# Side-chain swaps in a minibinder against a YbaB/EbfC family protein

The surface covered by the binder is a largely helical, leucine-rich face of a YbaB/EbfC family nucleoid-associated protein from Bacillota. It includes the target's N-terminal region and stretches near its C-terminus. The binder, 65 residues long, met this face with two helices and the loop between them. All structures and binding effects described here were computed, and none was measured in an experiment.

Target sequence: MLGNFNLGQFGKVLDDLGRLKEELRNLTVESEDGGVCITFNGLQEVQRVRIAPEAASNIGRLEATVANCFNRGSLKVRERVKEEAARLTGLNLPDIANLLNL

Starting binder sequence: HLSLSEQARIIDAAAEEIRRRFLPPGADPENEPPDPNKPPFVEIVKAVYRLFRRQARLLLEAEAQ

This is the structural model for those sequences.
Amino acid sequence: MLGNFNLGQFGKVLDDLGRLKEELRNLTVESEDGGVCITFNGLQEVQRVRIAPEAASNIGRLEATVANCFNRGSLKVRERVKEEAARLTGLNLPDIANLLNL
Amino acid sequence: HLSLSEQARIIDAAAEEIRRRFLPPGADPENEPPDPNKPPFVEIVKAVYRLFRRQARLLLEAEAQ
């Protein structure tokens, strides 16, 4: 019951979160749709937006394309973060599943 | 070697260090529901904080029995 967690595991989790944050900061995730490319890091910070000139000919469509591209990129980041976190935490699989059930 | 309440205090201190180090000032993870629109690392940190707090409470409940 209570013996499944020991105090060393909690200290390790703190260190692993710090390492995870830095690994995610250095990770690159790209999303492309309709001539729009958005680059994120693993912390979901936008690094770059590129728009092909052809995509800018219709501003209403461009606005929709950018929103879609951003939302798809955000999902990719979420999946990459789940993968990285699962490898780095000192918690067992049930605890990892709880952490990732955002 | 350590009583359950001493273990709970150490876990609570670890939880507070996690909150201090990785969350903005004033964050209240136990009263903030998960938000899929927030950066996933922040949501993971909040989930870890909640897990630590729950474990500390369980230890105190076990000691009171």

In the starting model, the binder's first helix ran along target L7, F10, L14 and L17. Its second helix stretched from target R78 and V81 to target L2, and its loop reached target R78 and L102. Each mutant carried one or two binder swaps and was compared with the current lead, the best design up to that point, which was initially the starting binder.

## P39G/L58F

Binder P39, in the loop, grazed target L43 and Q44, while binder L58, in the second helix, lightly touched target L2. With glycine and phenylalanine in their places, predicted binding was essentially unchanged, and neither swap was kept.

G39 stayed near target Q44, and F58 lay against target M1. Elsewhere, binder P34 lost target L102, binder Q55 lost target F5, and the backbone hydrogen bond from binder P36 to target R78 disappeared. These contacts may have been worth little, or the new one may have offset them.

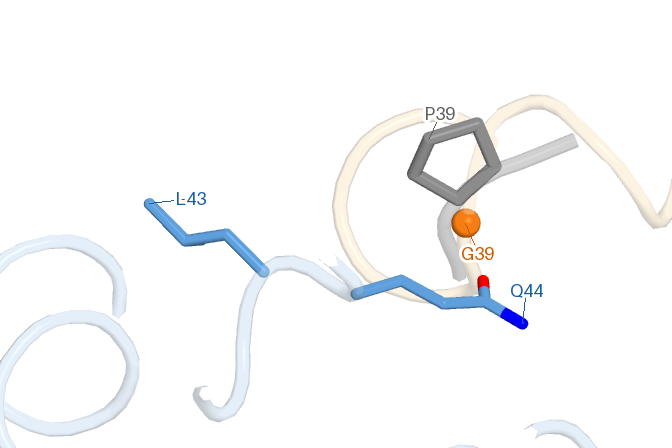
P39G is shown with target L43 and Q44, with the old side chain in gray, the new one in orange and target residues in blue. Only one of the repeated predictions is pictured each time, with dashes for its possible hydrogen bonds; the text counts only contacts that most of the models share.

## I10T

Binder I10, in the first helix, rested against target L7. Replacing it with threonine made no appreciable difference to predicted binding, so isoleucine stayed. T10 still reached target L7. Threonine shares isoleucine's branched shape and retains a methyl group, which probably sufficed for this small contact.

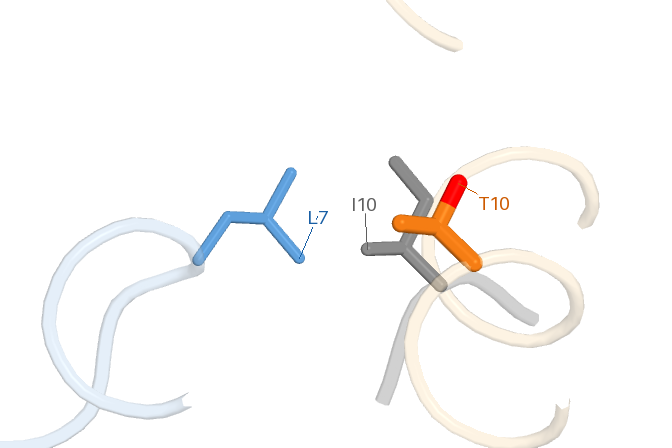
I10T is shown beside target L7.

## F52W

Binder F52, in the second helix, lay against target F10 and V13. When it was swapped for tryptophan, predicted binding was improved, and this mutant became the current lead.

W52 had the same partners, and its larger ring system may have covered their nonpolar surface more fully. The surrounding contacts also shifted. Binder I10 gained target F5 and binder L58 settled against target L2, whereas binder I11, I18 and P34 lost target L7, L17 and L102, respectively. The benefit therefore need not have come from the ring alone.

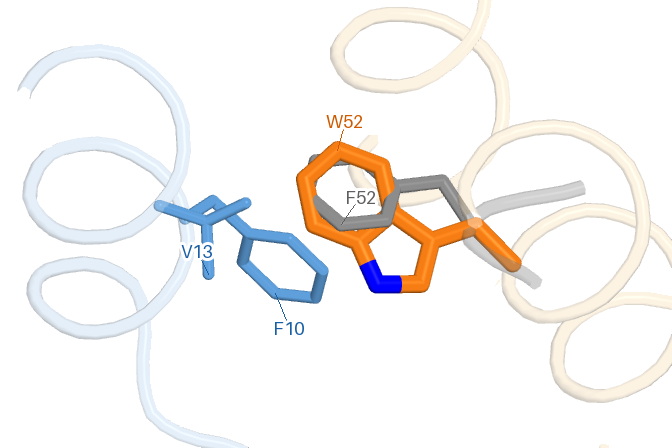
F52W is shown with target F10 and V13.

## L51M in the F52W background

Binder L51, in the second helix, only brushed target M1. Predicted binding was about the same with methionine, and the swap was dropped. M51 had no consistent target partner, while binder P34 regained target L102 and binder L58 lost target L2. Exchanging nonpolar side chains at so marginal a position probably altered little buried surface.

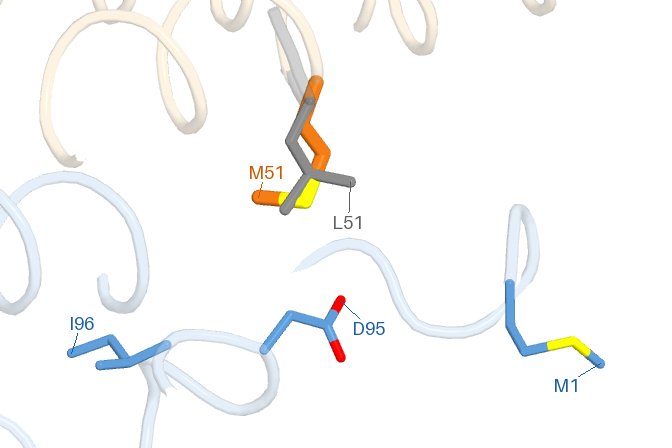
L51M is shown with target M1, D95 and I96.

## E43Y/L58Q

Both swaps fell in the binder's second helix, where E43 leaned on target L100 and L58 on target L2. The pair left predicted binding essentially unchanged and was not retained.

Y43 met target L100 as the glutamate had. Q58 made no lasting contact, and binder L59 also lost target L2. Unless the tyrosine compensated, this end of the helix appeared to contribute little.

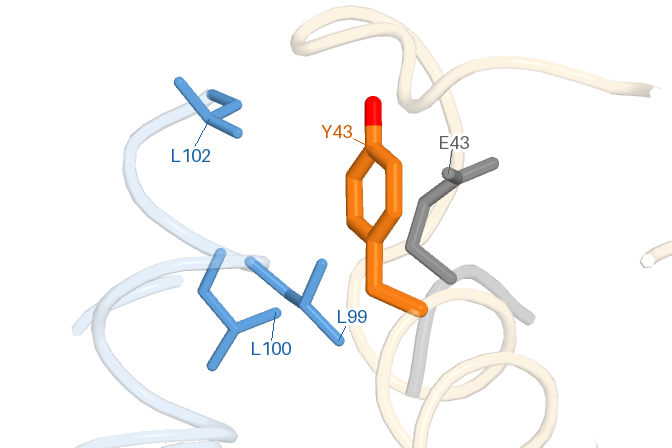
E43Y is shown with target L99, L100 and L102.

## A14Y/K38S

Binder A14, in the first helix, contacted target F10, and binder K38, in the loop, skimmed target Q44 and R78. The double mutant had stronger predicted binding and replaced the current lead, which now carried A14Y/K38S/F52W.

Y14 extended across target F10, G11 and L14. Glycine has no side chain, so target G11 plausibly left room for a ring to lie against the helix between the two larger residues. S38 retained only a faint contact with target Q44, and removing the lysine may have eased repulsion from target R78. Binder L58 lost target L2. The tyrosine offered the more visible explanation, but neither swap was tested alone.

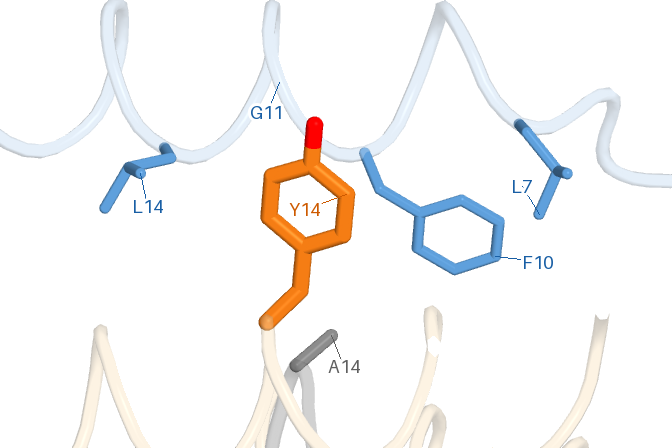
A14Y is shown with target L7, F10, G11 and L14.

## I18A/W52F

Binder I18, in the first helix, sat against target L14, and binder W52 covered target F10 and V13. This mutant shortened the former and restored the original phenylalanine at the latter. Predicted binding showed no clear change, so the current lead stood.

A18 scarcely reached target L14, and binder R21 lost that residue. F52 kept target F10 and V13, while binder V45 and V48 gained target L17 and binder Q55 gained target F10. This repacking may have compensated for the smaller side chains. Tryptophan's earlier advantage could also have depended on its neighbors, which now included binder Y14.

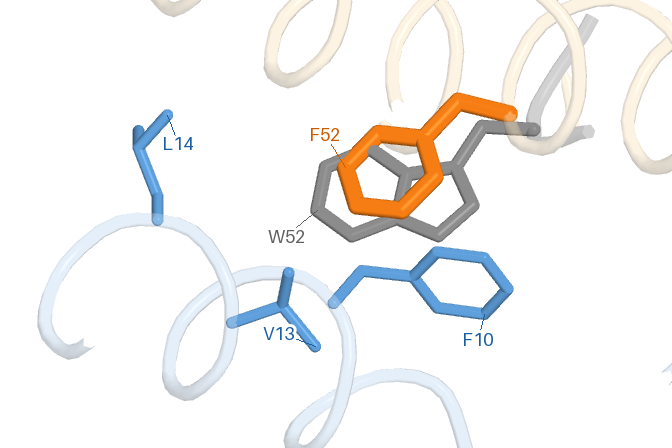
W52F is shown with target F10, V13 and L14.

## P36E/A62E

Binder P36, in the loop, touched target L102 and formed a backbone hydrogen bond to target R78. Binder A62, late in the second helix, grazed target L2. Glutamate at both positions was computed to be roughly neutral for binding and was not adopted.

E36 preserved both interactions, as might be expected for a hydrogen bond that uses the main chain, and no salt bridge to target R78 appeared. E62 remained marginal, and binder I18 picked up target L17.

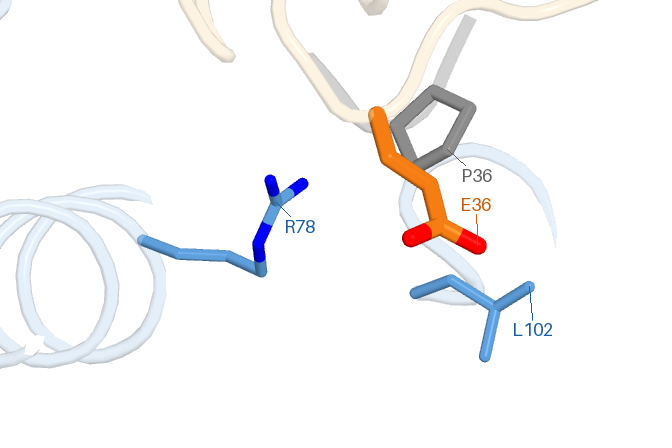
P36E is shown with target R78 and L102.

## K46A

Binder K46, in the second helix, had no regular partner on the target. Trimming it to alanine left predicted binding about where it was, and lysine was retained. A46 likewise stayed clear of the target, which probably explains the tolerance. New contacts from binder P39 to target Q44 and binder V45 to target L17 brought no evident benefit.

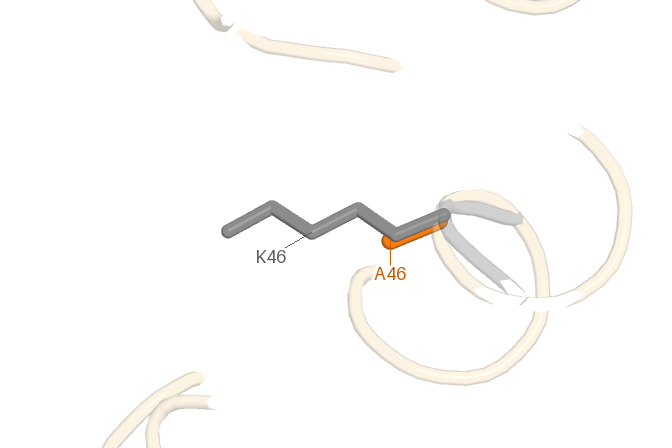
K46A is shown with no target residue close enough to be drawn.

## I11Q/F41I

Binder I11, in the first helix, contacted target F10. Binder F41, early in the second helix, was nestled among target L17, L20, K21, L24 and L43. Predicted binding was reduced by these swaps, and the mutant was set aside.

Q11 still touched target F10, but I41 kept only target L20 and L24. A short, branched side chain probably could not fill the hydrophobic pocket that the phenyl ring had occupied, even though binder V45 gained target L17. A polar glutamine against target F10 may also have been costly, and the two effects were not separated.

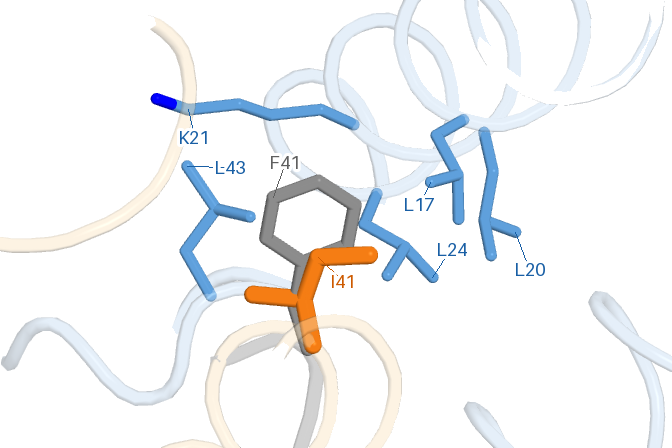
F41I is shown with target L17, L20, K21, L24 and L43.

## Q55N

In the current lead, binder Q55 of the second helix made no persistent contact with the target. The shorter asparagine gave essentially unchanged predicted binding and was not kept. N55 and binder L59 both reached target F5, and binder F22 added target L14. The contacts did not reveal why these additions brought no gain.

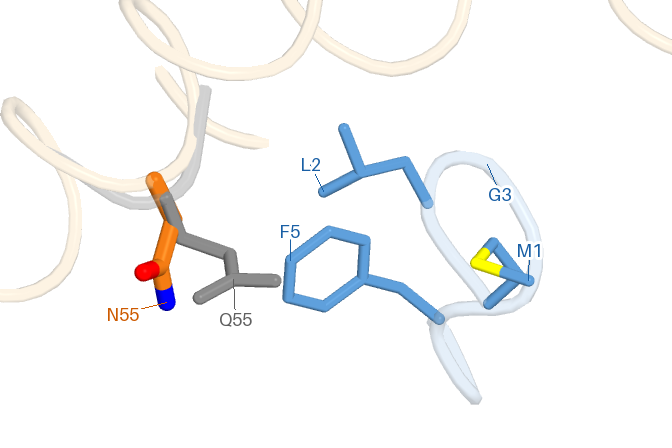
Q55N is shown with target M1, L2, G3 and F5.

## L51M in the A14Y/K38S/F52W background

Here binder L51 had no stable contact with the target. On swapping it for methionine, predicted binding was again little changed, and leucine stayed. M51 found no partner either, although binder I44 gained target I96. Position 51 appeared to lie outside the working interface.

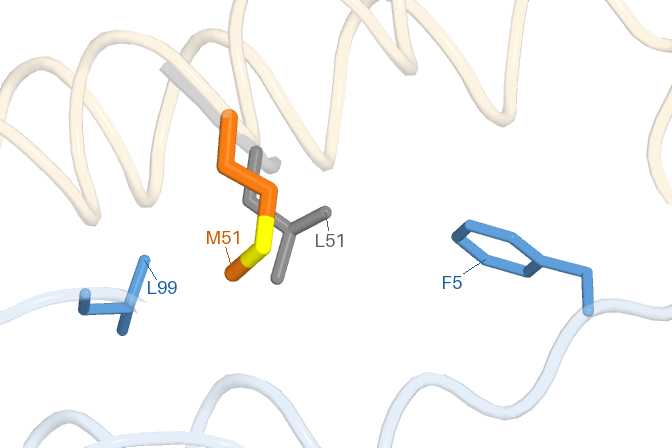
L51M is shown with target F5 and L99.

## I11M/E43Q

Binder I11 lay against target F10, and binder E43 now rested on target L102. The swaps to methionine and glutamine did not noticeably alter predicted binding, and neither was carried forward.

M11 stayed on target F10 and extended to target F5, consistent with a longer nonpolar chain suiting these aromatic residues. Q43 only brushed target L100, and binder P36 lost its hydrogen bond to target R78. Small gains and losses may have cancelled.

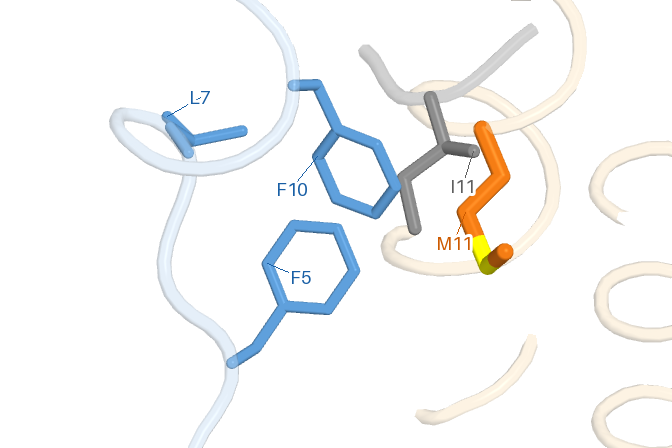
I11M is shown with target F5, L7 and F10.

## L51M/A62E

Binder L51 lacked a steady partner, and binder A62 made only a glancing contact with target L2. Together, these previously sampled swaps left predicted binding much the same, and the current lead was kept. M51 stayed off the target and E62 still grazed target L2, in keeping with both positions being peripheral.

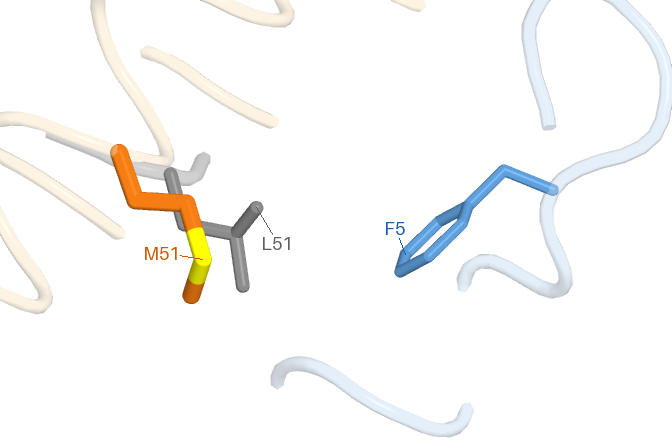
L51M is shown near target F5.

## I18A

Binder I18, which lay against target L14, was now swapped for alanine with binder W52 left in place. The effect on predicted binding was negligible, and isoleucine was retained.

A18 hardly reached target L14 and binder R21 lost it, but binder W52 gained it. The tryptophan may have covered some of the vacated surface. Because I18A was neutral both alone and with W52F, phenylalanine appeared about as suitable as tryptophan at binder position 52 in this setting.

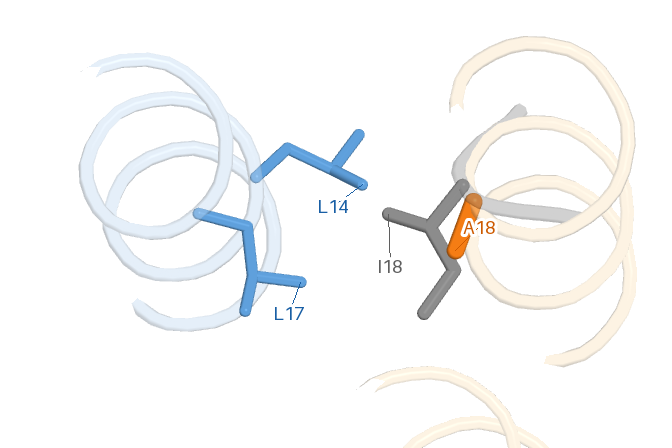
I18A is shown with target L14 and L17.

## P34M/W52M

Binder P34, in the loop, contacted target L102, and binder W52 lay over target F10 and V13. Methionine at both positions was computed to be unfavorable for binding, and the mutant was discarded.

M34 had no consistent target contact. M52 kept target F10 and V13, while binder I18, L51 and Q55 gained target L17, F5 and F10, respectively. A flexible chain may have covered this patch less well than an aromatic ring, or losing the proline may have loosened the loop. Earlier mutants had lost the contact between binder P34 and target L102 without an overall penalty, which points tentatively to position 52, but neither swap was isolated.

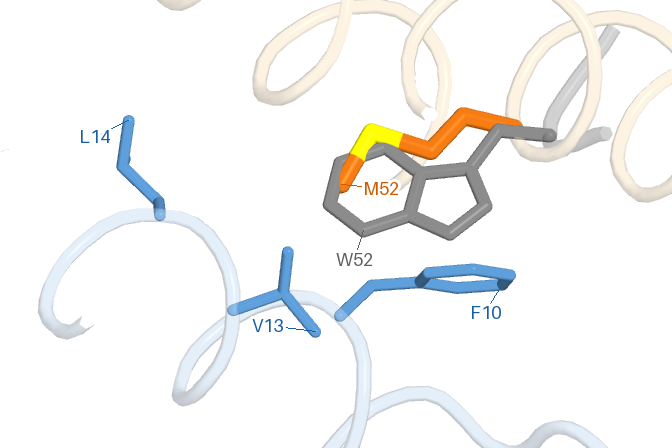
W52M is shown with target F10, V13 and L14.

## L2I

Binder L2, in the loop preceding the first helix, just touched target L7. With isoleucine, predicted binding was effectively unchanged, and the swap was not kept. I2 made the same faint contact, and binder I18 gained target L17. So conservative a change at the edge of the interface probably had little to act on.

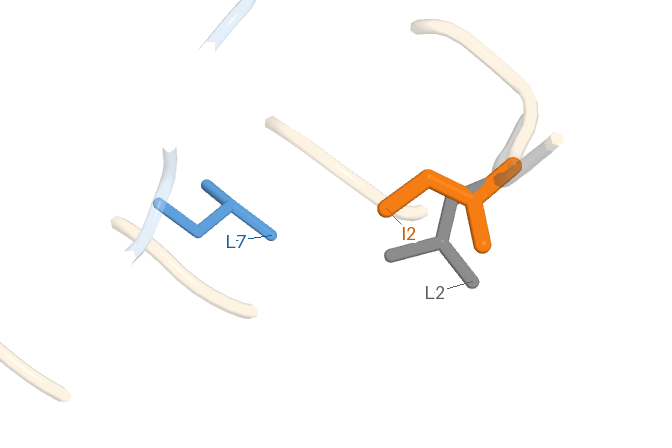
L2I is shown beside target L7.

## The final design and the target's preferences

The best design overall carried A14Y/K38S/F52W. Its predicted binding was far stronger than that of the starting binder, and its interface was modelled with confidence.

Final binder sequence: HLSLSEQARIIDAYAEEIRRRFLPPGADPENEPPDPNSPPFVEIVKAVYRLWRRQARLLLEAEAQ

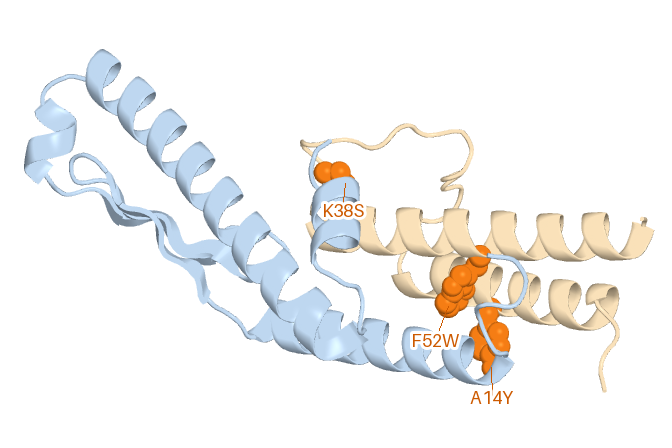
The final complex is shown with the target in pale blue, the binder in pale orange and the side chains that differ from the start as orange spheres.

The predictions favored aromatic side chains along the target's hydrophobic face. Binder F41 filled the pocket of target L17, L20, K21, L24 and L43, and binder Y14, introduced together with S38, spanned target F10, G11 and L14. Binder position 52 suited a ring over target F10 and V13, with tryptophan preferred initially and phenylalanine comparable alongside Y14 and A18. Binder F22, never varied, covered target L17, G18 and K21.

Around these residues, binder position 11 accepted isoleucine or methionine against target F10, and positions 10 and 18 tolerated smaller side chains. Binder P40 against target R78 and V81, and A47 against target L99, were present at both start and finish but went untested. The swaps tried at binder positions 2, 36, 39, 43, 46, 51, 55, 58 and 62 offered no predicted gain.

The predictions argued against replacing the rings at binder positions 41 and 52 with aliphatic chains. That evidence came from double mutants, so a polar residue at binder position 11 and the loss of proline at position 34 also warrant caution.